How can a small protein hold on to long, exposed helices where greasy side chains lie among charged ones? Nonpolar groups gain by hiding from water, while charges resist burial unless they find partners. The target here is the flagellar protein FliJ from Candidatus Glassbacteria. All structures and binding effects below are inferred by computation, not observed.

Target sequence: MKQFEFRLQKVMETTRTREELQKRELAVALAELDRNERLLEEMIDCLTEELEQFSGRRNSGSIKVSALVQCATYTDKVLDDIHRQRDDIEKVVKLVERNREKLLEITKDKKILEKLKEKRYKEYRRKLRQVEQKFMDELSARNFHNGDE

Starting binder, 65 residues: MDDDDDDDLDDDYFDYLINGDKDGEDRRDRALSELNSPDMRELISAVHYLAFYVVTNGIDDEIIV

Folding the sequences together gives this model.
Amino acid sequence: MKQFEFRLQKVMETTRTREELQKRELAVALAELDRNERLLEEMIDCLTEELEQFSGRRNSGSIKVSALVQCATYTDKVLDDIHRQRDDIEKVVKLVERNREKLLEITKDKKILEKLKEKRYKEYRRKLRQVEQKFMDELSARNFHNGDE
Amino acid sequence: MDDDDDDDLDDDYFDYLINGDKDGEDRRDRALSELNSPDMRELISAVHYLAFYVVTNGIDDEIIV
């Protein structure tokens, strides 16, 4: 009796390896997103600290024009940096989305192969049971037909 | 993205541009009060407007809060 062999076993193993590699690529992209979001938080924190100098709780009833103009210039630059950082975050979000789509496709391919292997195993088991039944039927017929042979 | 902010320069803002230079000192006074705001967006807007105000009016030392 032949052992069960799945002709696409190597393809299935390759697909599992592709899935693992794609999961790692997705993890790298998610880490990049996290780093970019933390950088944005740092920019906002820097902006907040600069603006606290002009808070009503901290000024003495007047503000030097030179400090005000310097702050406006600095905050304008940081707001430009924040805008560009948000654009960069959007690009990384799209990268994450592309990696998730690729992983979804590989996972679908893997599941198709797993279902095919399961189907072939069920066919093998059915054929094995048929061979066993034919043997048992032949044995019974031989005993009945031959008498005491 | 189908909302009205892309369709127009705000009608109120357009009216301000047409009619509006006396409101510049009312806006300065709002900016001064916004320095007490806990909202960072209002604080940034106040600093930027006051910087514009001091430059355009030739104020070169201090502005009274």
């Amino acid at each position: 009796m032949k052992q069960f062999e799945f002709r696409l076993q190597k393809v299935m193993e390759t697909t599992r390896t592709r899935e693992e590699l794609q999961k790692r690529e997705l993890a790298v992209a998610l880490a990049e997103l996290d780093r970019n979001e933390r950088l944005l938080e740092e920019m906002i924190d820097c902006l907040t600290e600069e603006l606290e100098q002009f808070s009503g709780r901290r000024n003495s009833g007047s503000i030097k024009v030179s400090a005000l103009v310097q702050c406006a210039t600095y905050t304008d630059k940081v707001l430009d940096d924040i805008h560009r950082q948000r654009d960069d975050i959007e690009k990384v979000v799209k990268l994450v989305e592309r990696n998730r789509e690729k992983l979804l496709e590989i996972t679908k391919d893997k599941k198709i192969l797993e279902k095919l292997k399961e189907k072939r195993y069920k066919e093998y088991r059915r054929k094995l049971r048929q061979v066993e039944q034919k043997f048992m039927d032949e044995l019974s017929a031989r005993n009945f037909h031959n008498g005491d042979e | 993205m189908d909302d009205d902010d892309d369709d127009d320069l705000d009608d109120d803002y357009f009216d301000y541009l047409i009619n509006g230079d006396k409101d510049g000192e009312d806006r300065r006074d709002r900016a001064l009060s916004e320095l007490n705001s806990p909202d960072m967006r209002e604080l940034i807007s106040a600093v930027h407007y006051l910087a514009f105000y001091v430059v355009t009016n030739g104020i070169d030392d201090e502005i009274i809060v």

The binder has two helices and a tail containing a short strand. Substitutions are always in the binder. Each design is built on and compared with the reference, the best design so far.

Problem: Change L to V at position 35, L to I at position 43 and V to D at position 47. L35 grazes the target near F54, L43 touches target L51, and V47 meets target F54, C71 and A72. What happens?

Solution: The design is predicted to bind more weakly, with no reliable placement. Aspartate's charge in a nonpolar patch is a plausible cause, though not isolated.

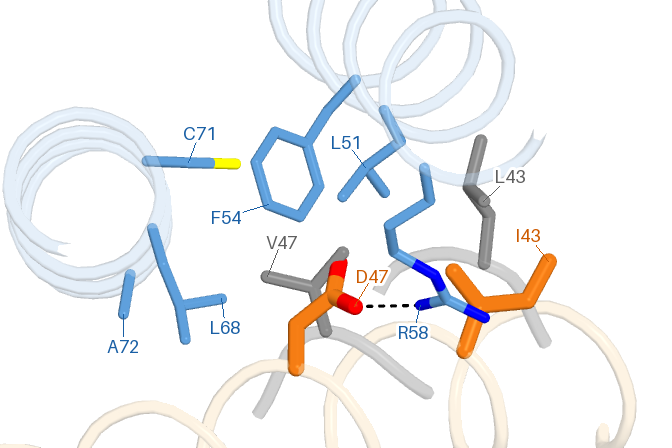
Positions 47 (V to D) and 43 (L to I) near target L51, F54, C71 and A72, with old side chains gray, new ones orange and target residues blue. Here and below, any dashes link polar atoms that lie close in one sampled model; the text goes by what most predictions agree on, which may be fewer bonds.

Problem: Try M to R at position 40, L to M at position 43 and V to I at position 54. M40 contacts target I44, L47 and L51, L43 shares that L51, and V54 meets target V65 and L68. How does binding respond?

Solution: Weaker binding is predicted, and the arrangement is uncertain. Arginine may be ill suited to methionine's oily surroundings.

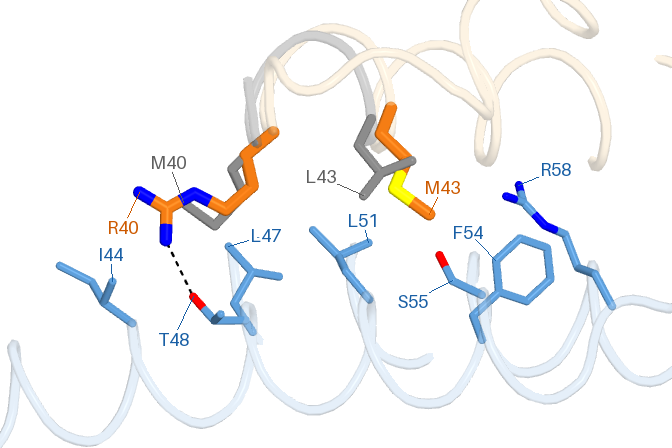
Positions 40 (M to R) and 43 (L to M) near target I44, L47 and L51.

Problem: In the tail, D60 only brushes target V65. What does D to Y at position 60 do?

Solution: This design is predicted to bind more tightly and becomes the reference. Tyrosine also just brushes that valine, while binder L35 gains a backbone hydrogen bond to target R58. Removing a charge beside a nonpolar residue may help, but the local contacts offer little explanation.

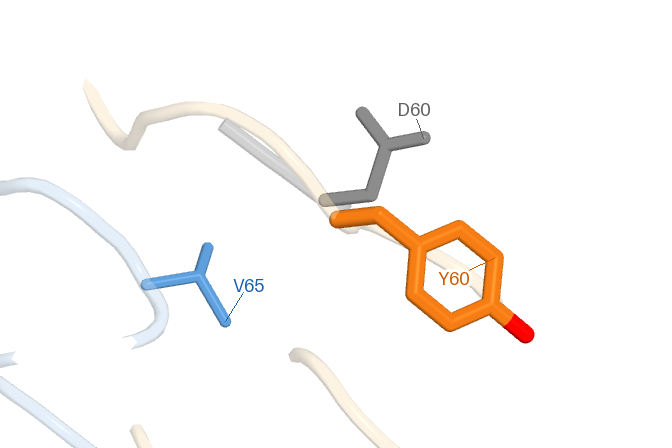
D to Y at position 60, beside target V65.

Problem: Combine Y to W at position 16, D to E at position 61 and V to A at position 65. Y16 has no lasting partner. The backbones of binder D61 and V65 bond to target V65 and G61 respectively, and the binder valine also touches target G61, S62 and I63. What follows?

Solution: The design is predicted to bind much more weakly. Both backbone bonds survive, but alanine rests only against target I63, and binder L35 and N36 lose their bonds to target R58. The smaller side chain may anchor the tail less well.

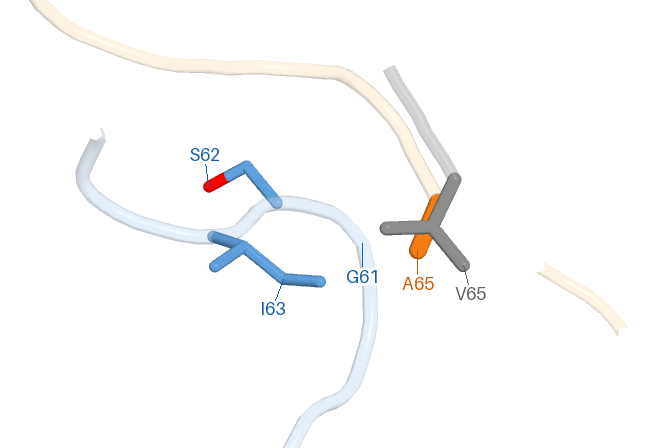
V to A at position 65, with target G61, S62 and I63.

Problem: Binder I63, in the strand, pairs backbone to backbone with target I63. What about I to V at position 63?

Solution: Much weaker binding is predicted. The pairing persists, though binder L35 loses its bond to target R58. Isoleucine's extra carbon may fill useful space, but the contacts do not account for so large an effect.

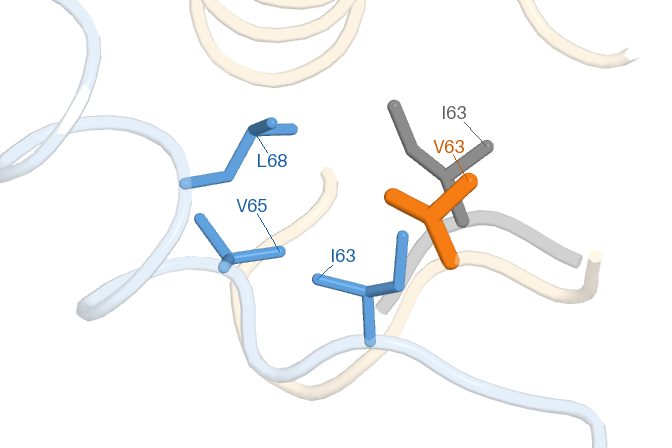
I to V at position 63, with target I63, V65 and L68.

Problem: Y16, in the first helix, has no stable target contact. What does Y to W at position 16 do alone?

Solution: Predicted binding is essentially unchanged, so the reference stays. Tryptophan finds no partner either.

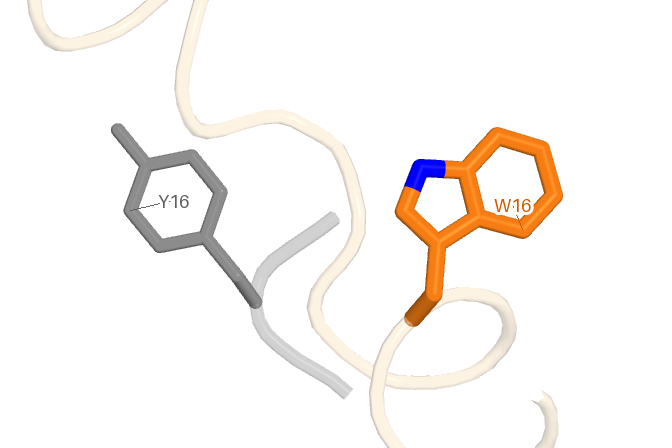
Y to W at position 16, the old binder overlaid on the new pose, with no target residue nearby.

Problem: G24, in the same helix, also lacks a regular partner. How does G to H at position 24 compare?

Solution: The design is predicted to bind about as well, and is not kept. Histidine likewise stays clear of the target, probably facing water.

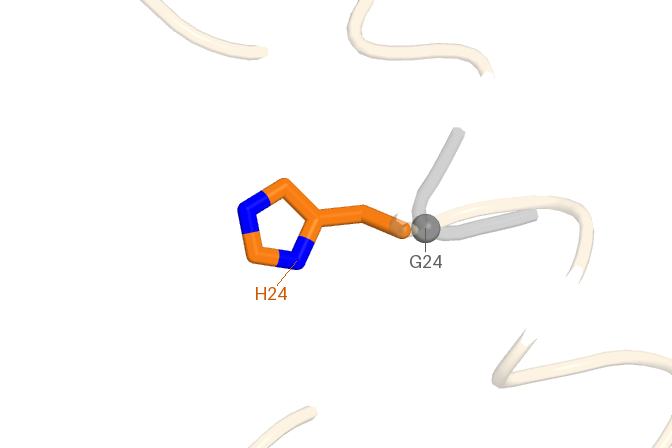
G to H at position 24, with no target residue nearby.

Problem: Take D to E at position 61, I to V at position 63 and V to A at position 65. The original backbones bond to target V65, I63 and G61 respectively. What results?

Solution: It is predicted to bind much more weakly, with no trustworthy structure. Shortening the isoleucine was already costly alone, and trimming the terminal valine may loosen the tail further.

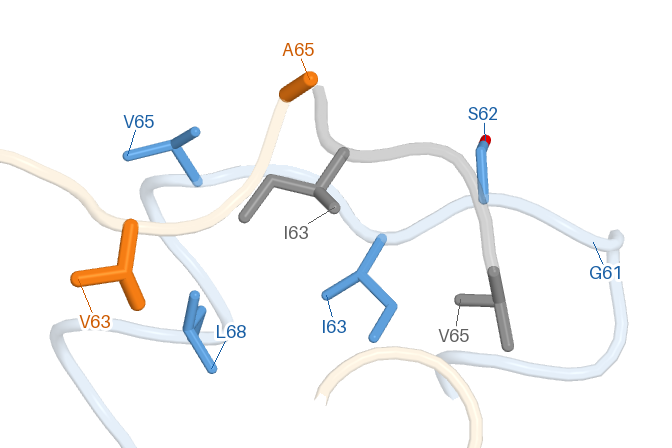
Positions 65 (V to A) and 63 (I to V), overlaid on the earlier pose, near target G61, I63 and L68.

Problem: Pair Y to W at position 16, which lacks contacts, with I to V at position 63, which bonds to the backbone of target I63. How do they fare?

Solution: The pair is predicted to bind more weakly. Tryptophan remains unengaged and the backbone bond holds. Given the single substitutions, valine is the likely cause.

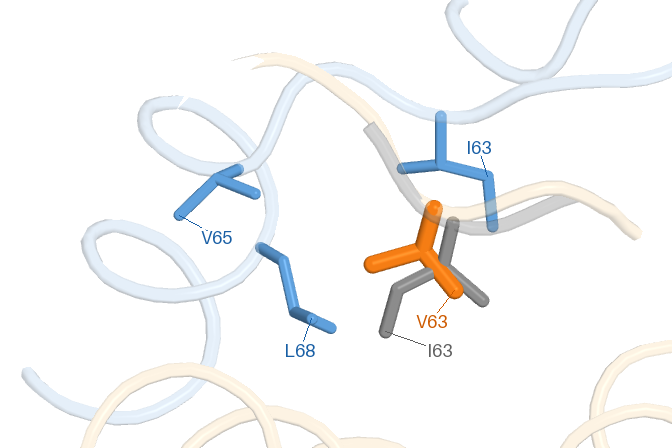
I to V at position 63, near target I63, V65 and L68.

Problem: Consider V to M at position 54 and D to F at position 61. V54 lies against target V65 and L68, and D61 bonds to that valine's backbone. What is the effect?

Solution: Predicted binding is much weaker, and no dependable pose emerges. Either larger side chain might crowd the region where helix gives way to tail.

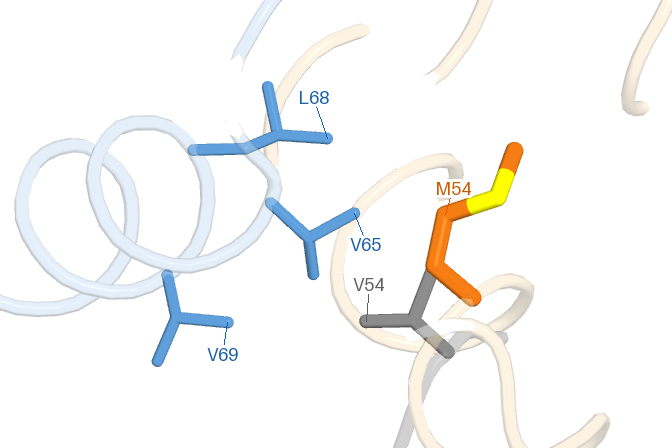
V to M at position 54, near target V65, L68 and V69.

Problem: Binder L43 leans on target L51. What does L to I at position 43 do by itself?

Solution: Little change in binding is predicted, and the reference stands. Isoleucine, equally large and nonpolar, keeps the contact. This suggests that the first design suffered from its other substitutions.

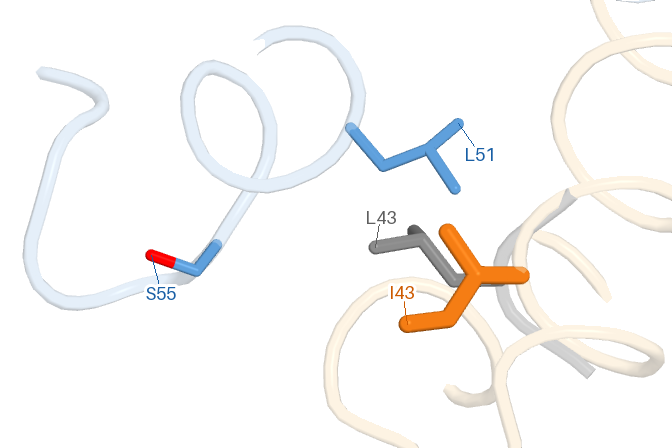
L to I at position 43, with target L51 and S55.

Problem: Introduce N to W at position 36 and V to F at position 47. N36 hydrogen-bonds to target R58, and V47 sits among target F54, L68, C71 and A72. Where does that lead?

Solution: The design is predicted to bind much more weakly, its position unresolved. A ring may be too big for valine's niche, although tryptophan could also be responsible.

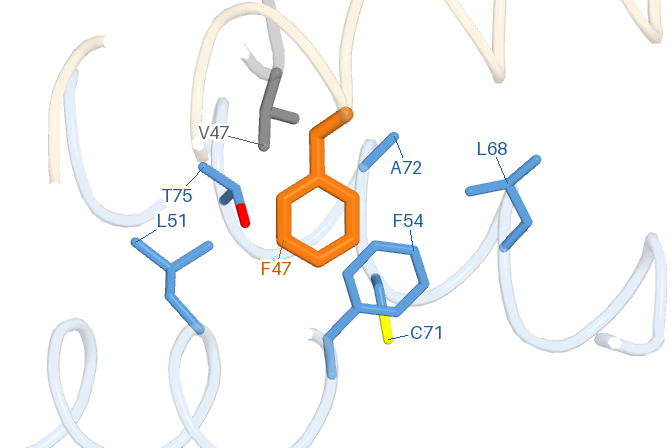
V to F at position 47, among target F54, L68, C71 and A72.

Problem: Make V to W at position 47, L to M at position 50 and V to Q at position 65. V47 occupies the niche beside target F54, L50 touches target L68, and binder V65 meets target G61, S62 and I63. What changes?

Solution: Much weaker binding is predicted, in a shifted pose. Tryptophan reaches target L51 but leaves A72, methionine adds target R58, and glutamine loses the backbone bond to target G61. Binder F14 gains target L103, L104 and T107, apparently too little to offset a disturbed helix and tail.

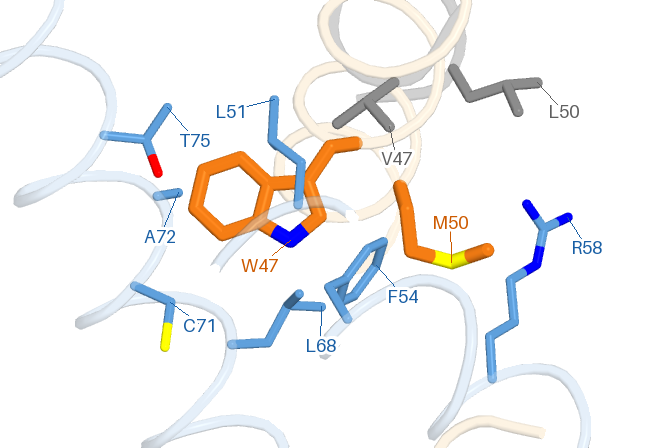
Positions 47 (V to W) and 50 (L to M), with target L51, F54, R58 and L68.

Problem: Test N to Y at position 36 and H to M at position 48. N36 bonds to target R58, while H48 bonds to target T75 and the A72 backbone and touches D76. What is the outcome?

Solution: The design is predicted to bind more tightly and becomes the reference. The pose shifts, with tyrosine bonding to target R86, methionine lying along target A72, T75 and D76, and binder F14 reaching target L103, L104 and T107. Nonpolar contact may make up for histidine's bonds, but neither substitution can take sole credit.

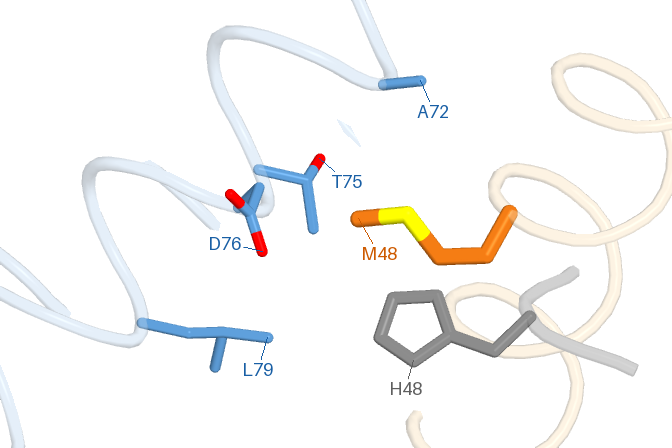
H to M at position 48, with target A72, T75, D76 and L79.

Problem: Apply L to Y at position 43, A to P at position 46 and L to N at position 50. All the original residues touch target F54, with L43 also meeting target L51 and S55, and L50 target L68. What happens?

Solution: It is predicted to bind much more weakly, without a credible pose. Proline tends to break helices and asparagine removes nonpolar surface, so either could contribute.

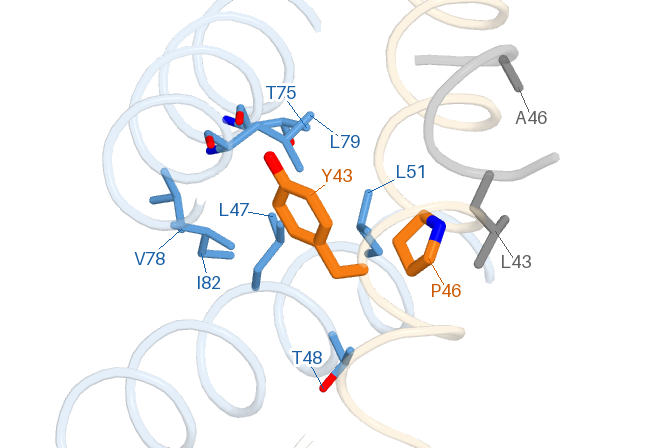
Positions 43 (L to Y) and 46 (A to P), overlaid on the earlier pose, near target L47, L51 and L79.

Problem: Change L to K at position 17, E to Y at position 25 and E to I at position 62. L17 now touches target K23, L26, A27 and L103, and its backbone bonds to target R100. E25 skims target E37, and E62 bonds to target S62 and touches K64. How does this compare?

Solution: The prediction is much weaker binding. Lysine holds no lasting contact, tyrosine and isoleucine only graze the target, and binder F14 loses its partners. A positive charge near target K23 and R100 may dislodge the first helix.

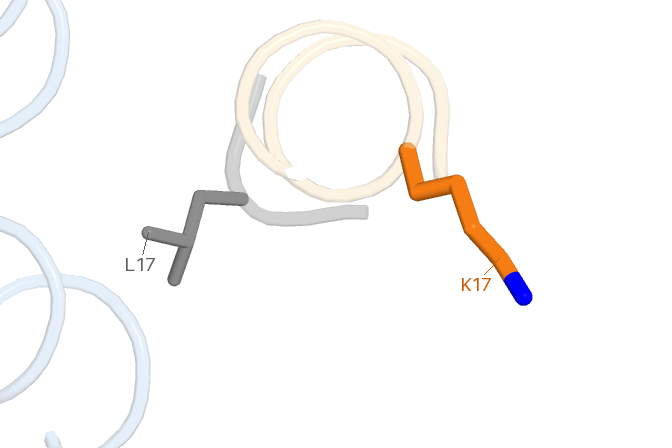
L to K at position 17, the old binder overlaid on the new pose, with no target residue nearby.

Problem: Try D to S at position 10 and V to A at position 65. D10 has no settled partner, while binder V65 contacts target R58, G61 and I63. What follows?

Solution: The design is predicted to bind more weakly. Serine bonds to target K23, but alanine touches only target S62 and loses the G61 backbone bond. Binder E42 also loses its salt bridge to target R58. A looser tail is again plausible.

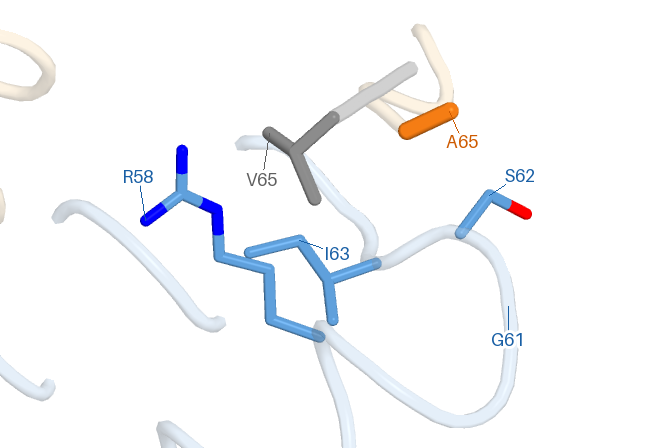
V to A at position 65, near target R58, G61, S62 and I63.

Problem: Combine Y to W at position 16, L to I at position 17 and M to F at position 48. Y16 now skims target L30, L17 lies between target L26 and L103, and M48 touches target A72, T75 and D76. What results?

Solution: This design is predicted to bind more tightly and becomes the reference. Tryptophan covers target K23, L26, A27 and L30. Isoleucine contacts target L103 and L104 and keeps the R100 bond, while phenylalanine adds target L79. Broader nonpolar burial probably helps, and tryptophan, idle earlier, has partners in this pose. Individual contributions remain unseparated.

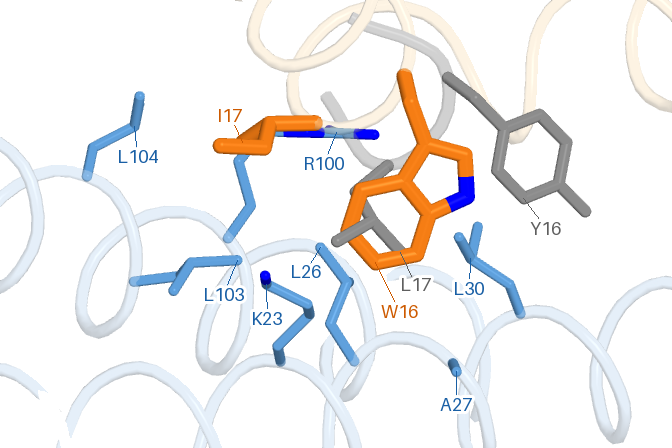
Positions 17 (L to I) and 16 (Y to W), with target K23, L26, L30, L103 and L104.

That design is the best overall, with a confidently modelled interface, and is predicted to bind much more tightly than the start. It carries W16, I17, Y36, F48 and Y60.

Final sequence: MDDDDDDDLDDDYFDWIINGDKDGEDRRDRALSELYSPDMRELISAVFYLAFYVVTNGIYDEIIV

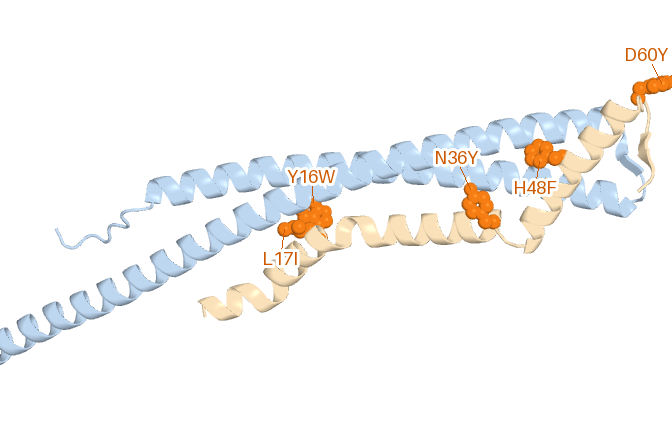
The final complex, target pale blue and binder pale orange, with side chains that differ from the start as orange spheres.

For this target, the predictions favor an extended nonpolar face. In the binder's first helix, F14, W16 and I17 cover target L26, L30, L103 and L104. In the second, M40, leucine or isoleucine at 43, a compact V47, and L50 and V54 follow target L51, F54 and L68, while position 48 accepts a large nonpolar group. The tail pairs with the target's short strand and does best with binder I63 and V65 intact, preceded by Y60. Polar partners complete the interface: binder Y36 meets target R86, and binder D10, D21 and E42 meet target K111, R100 and R58.

The predictions disfavor shortening binder I63. With less certainty, since these substitutions came in groups, they also argue against charges at binder positions 17, 40 and 47, rings at 47, proline in the second helix, and a small or polar residue at 65.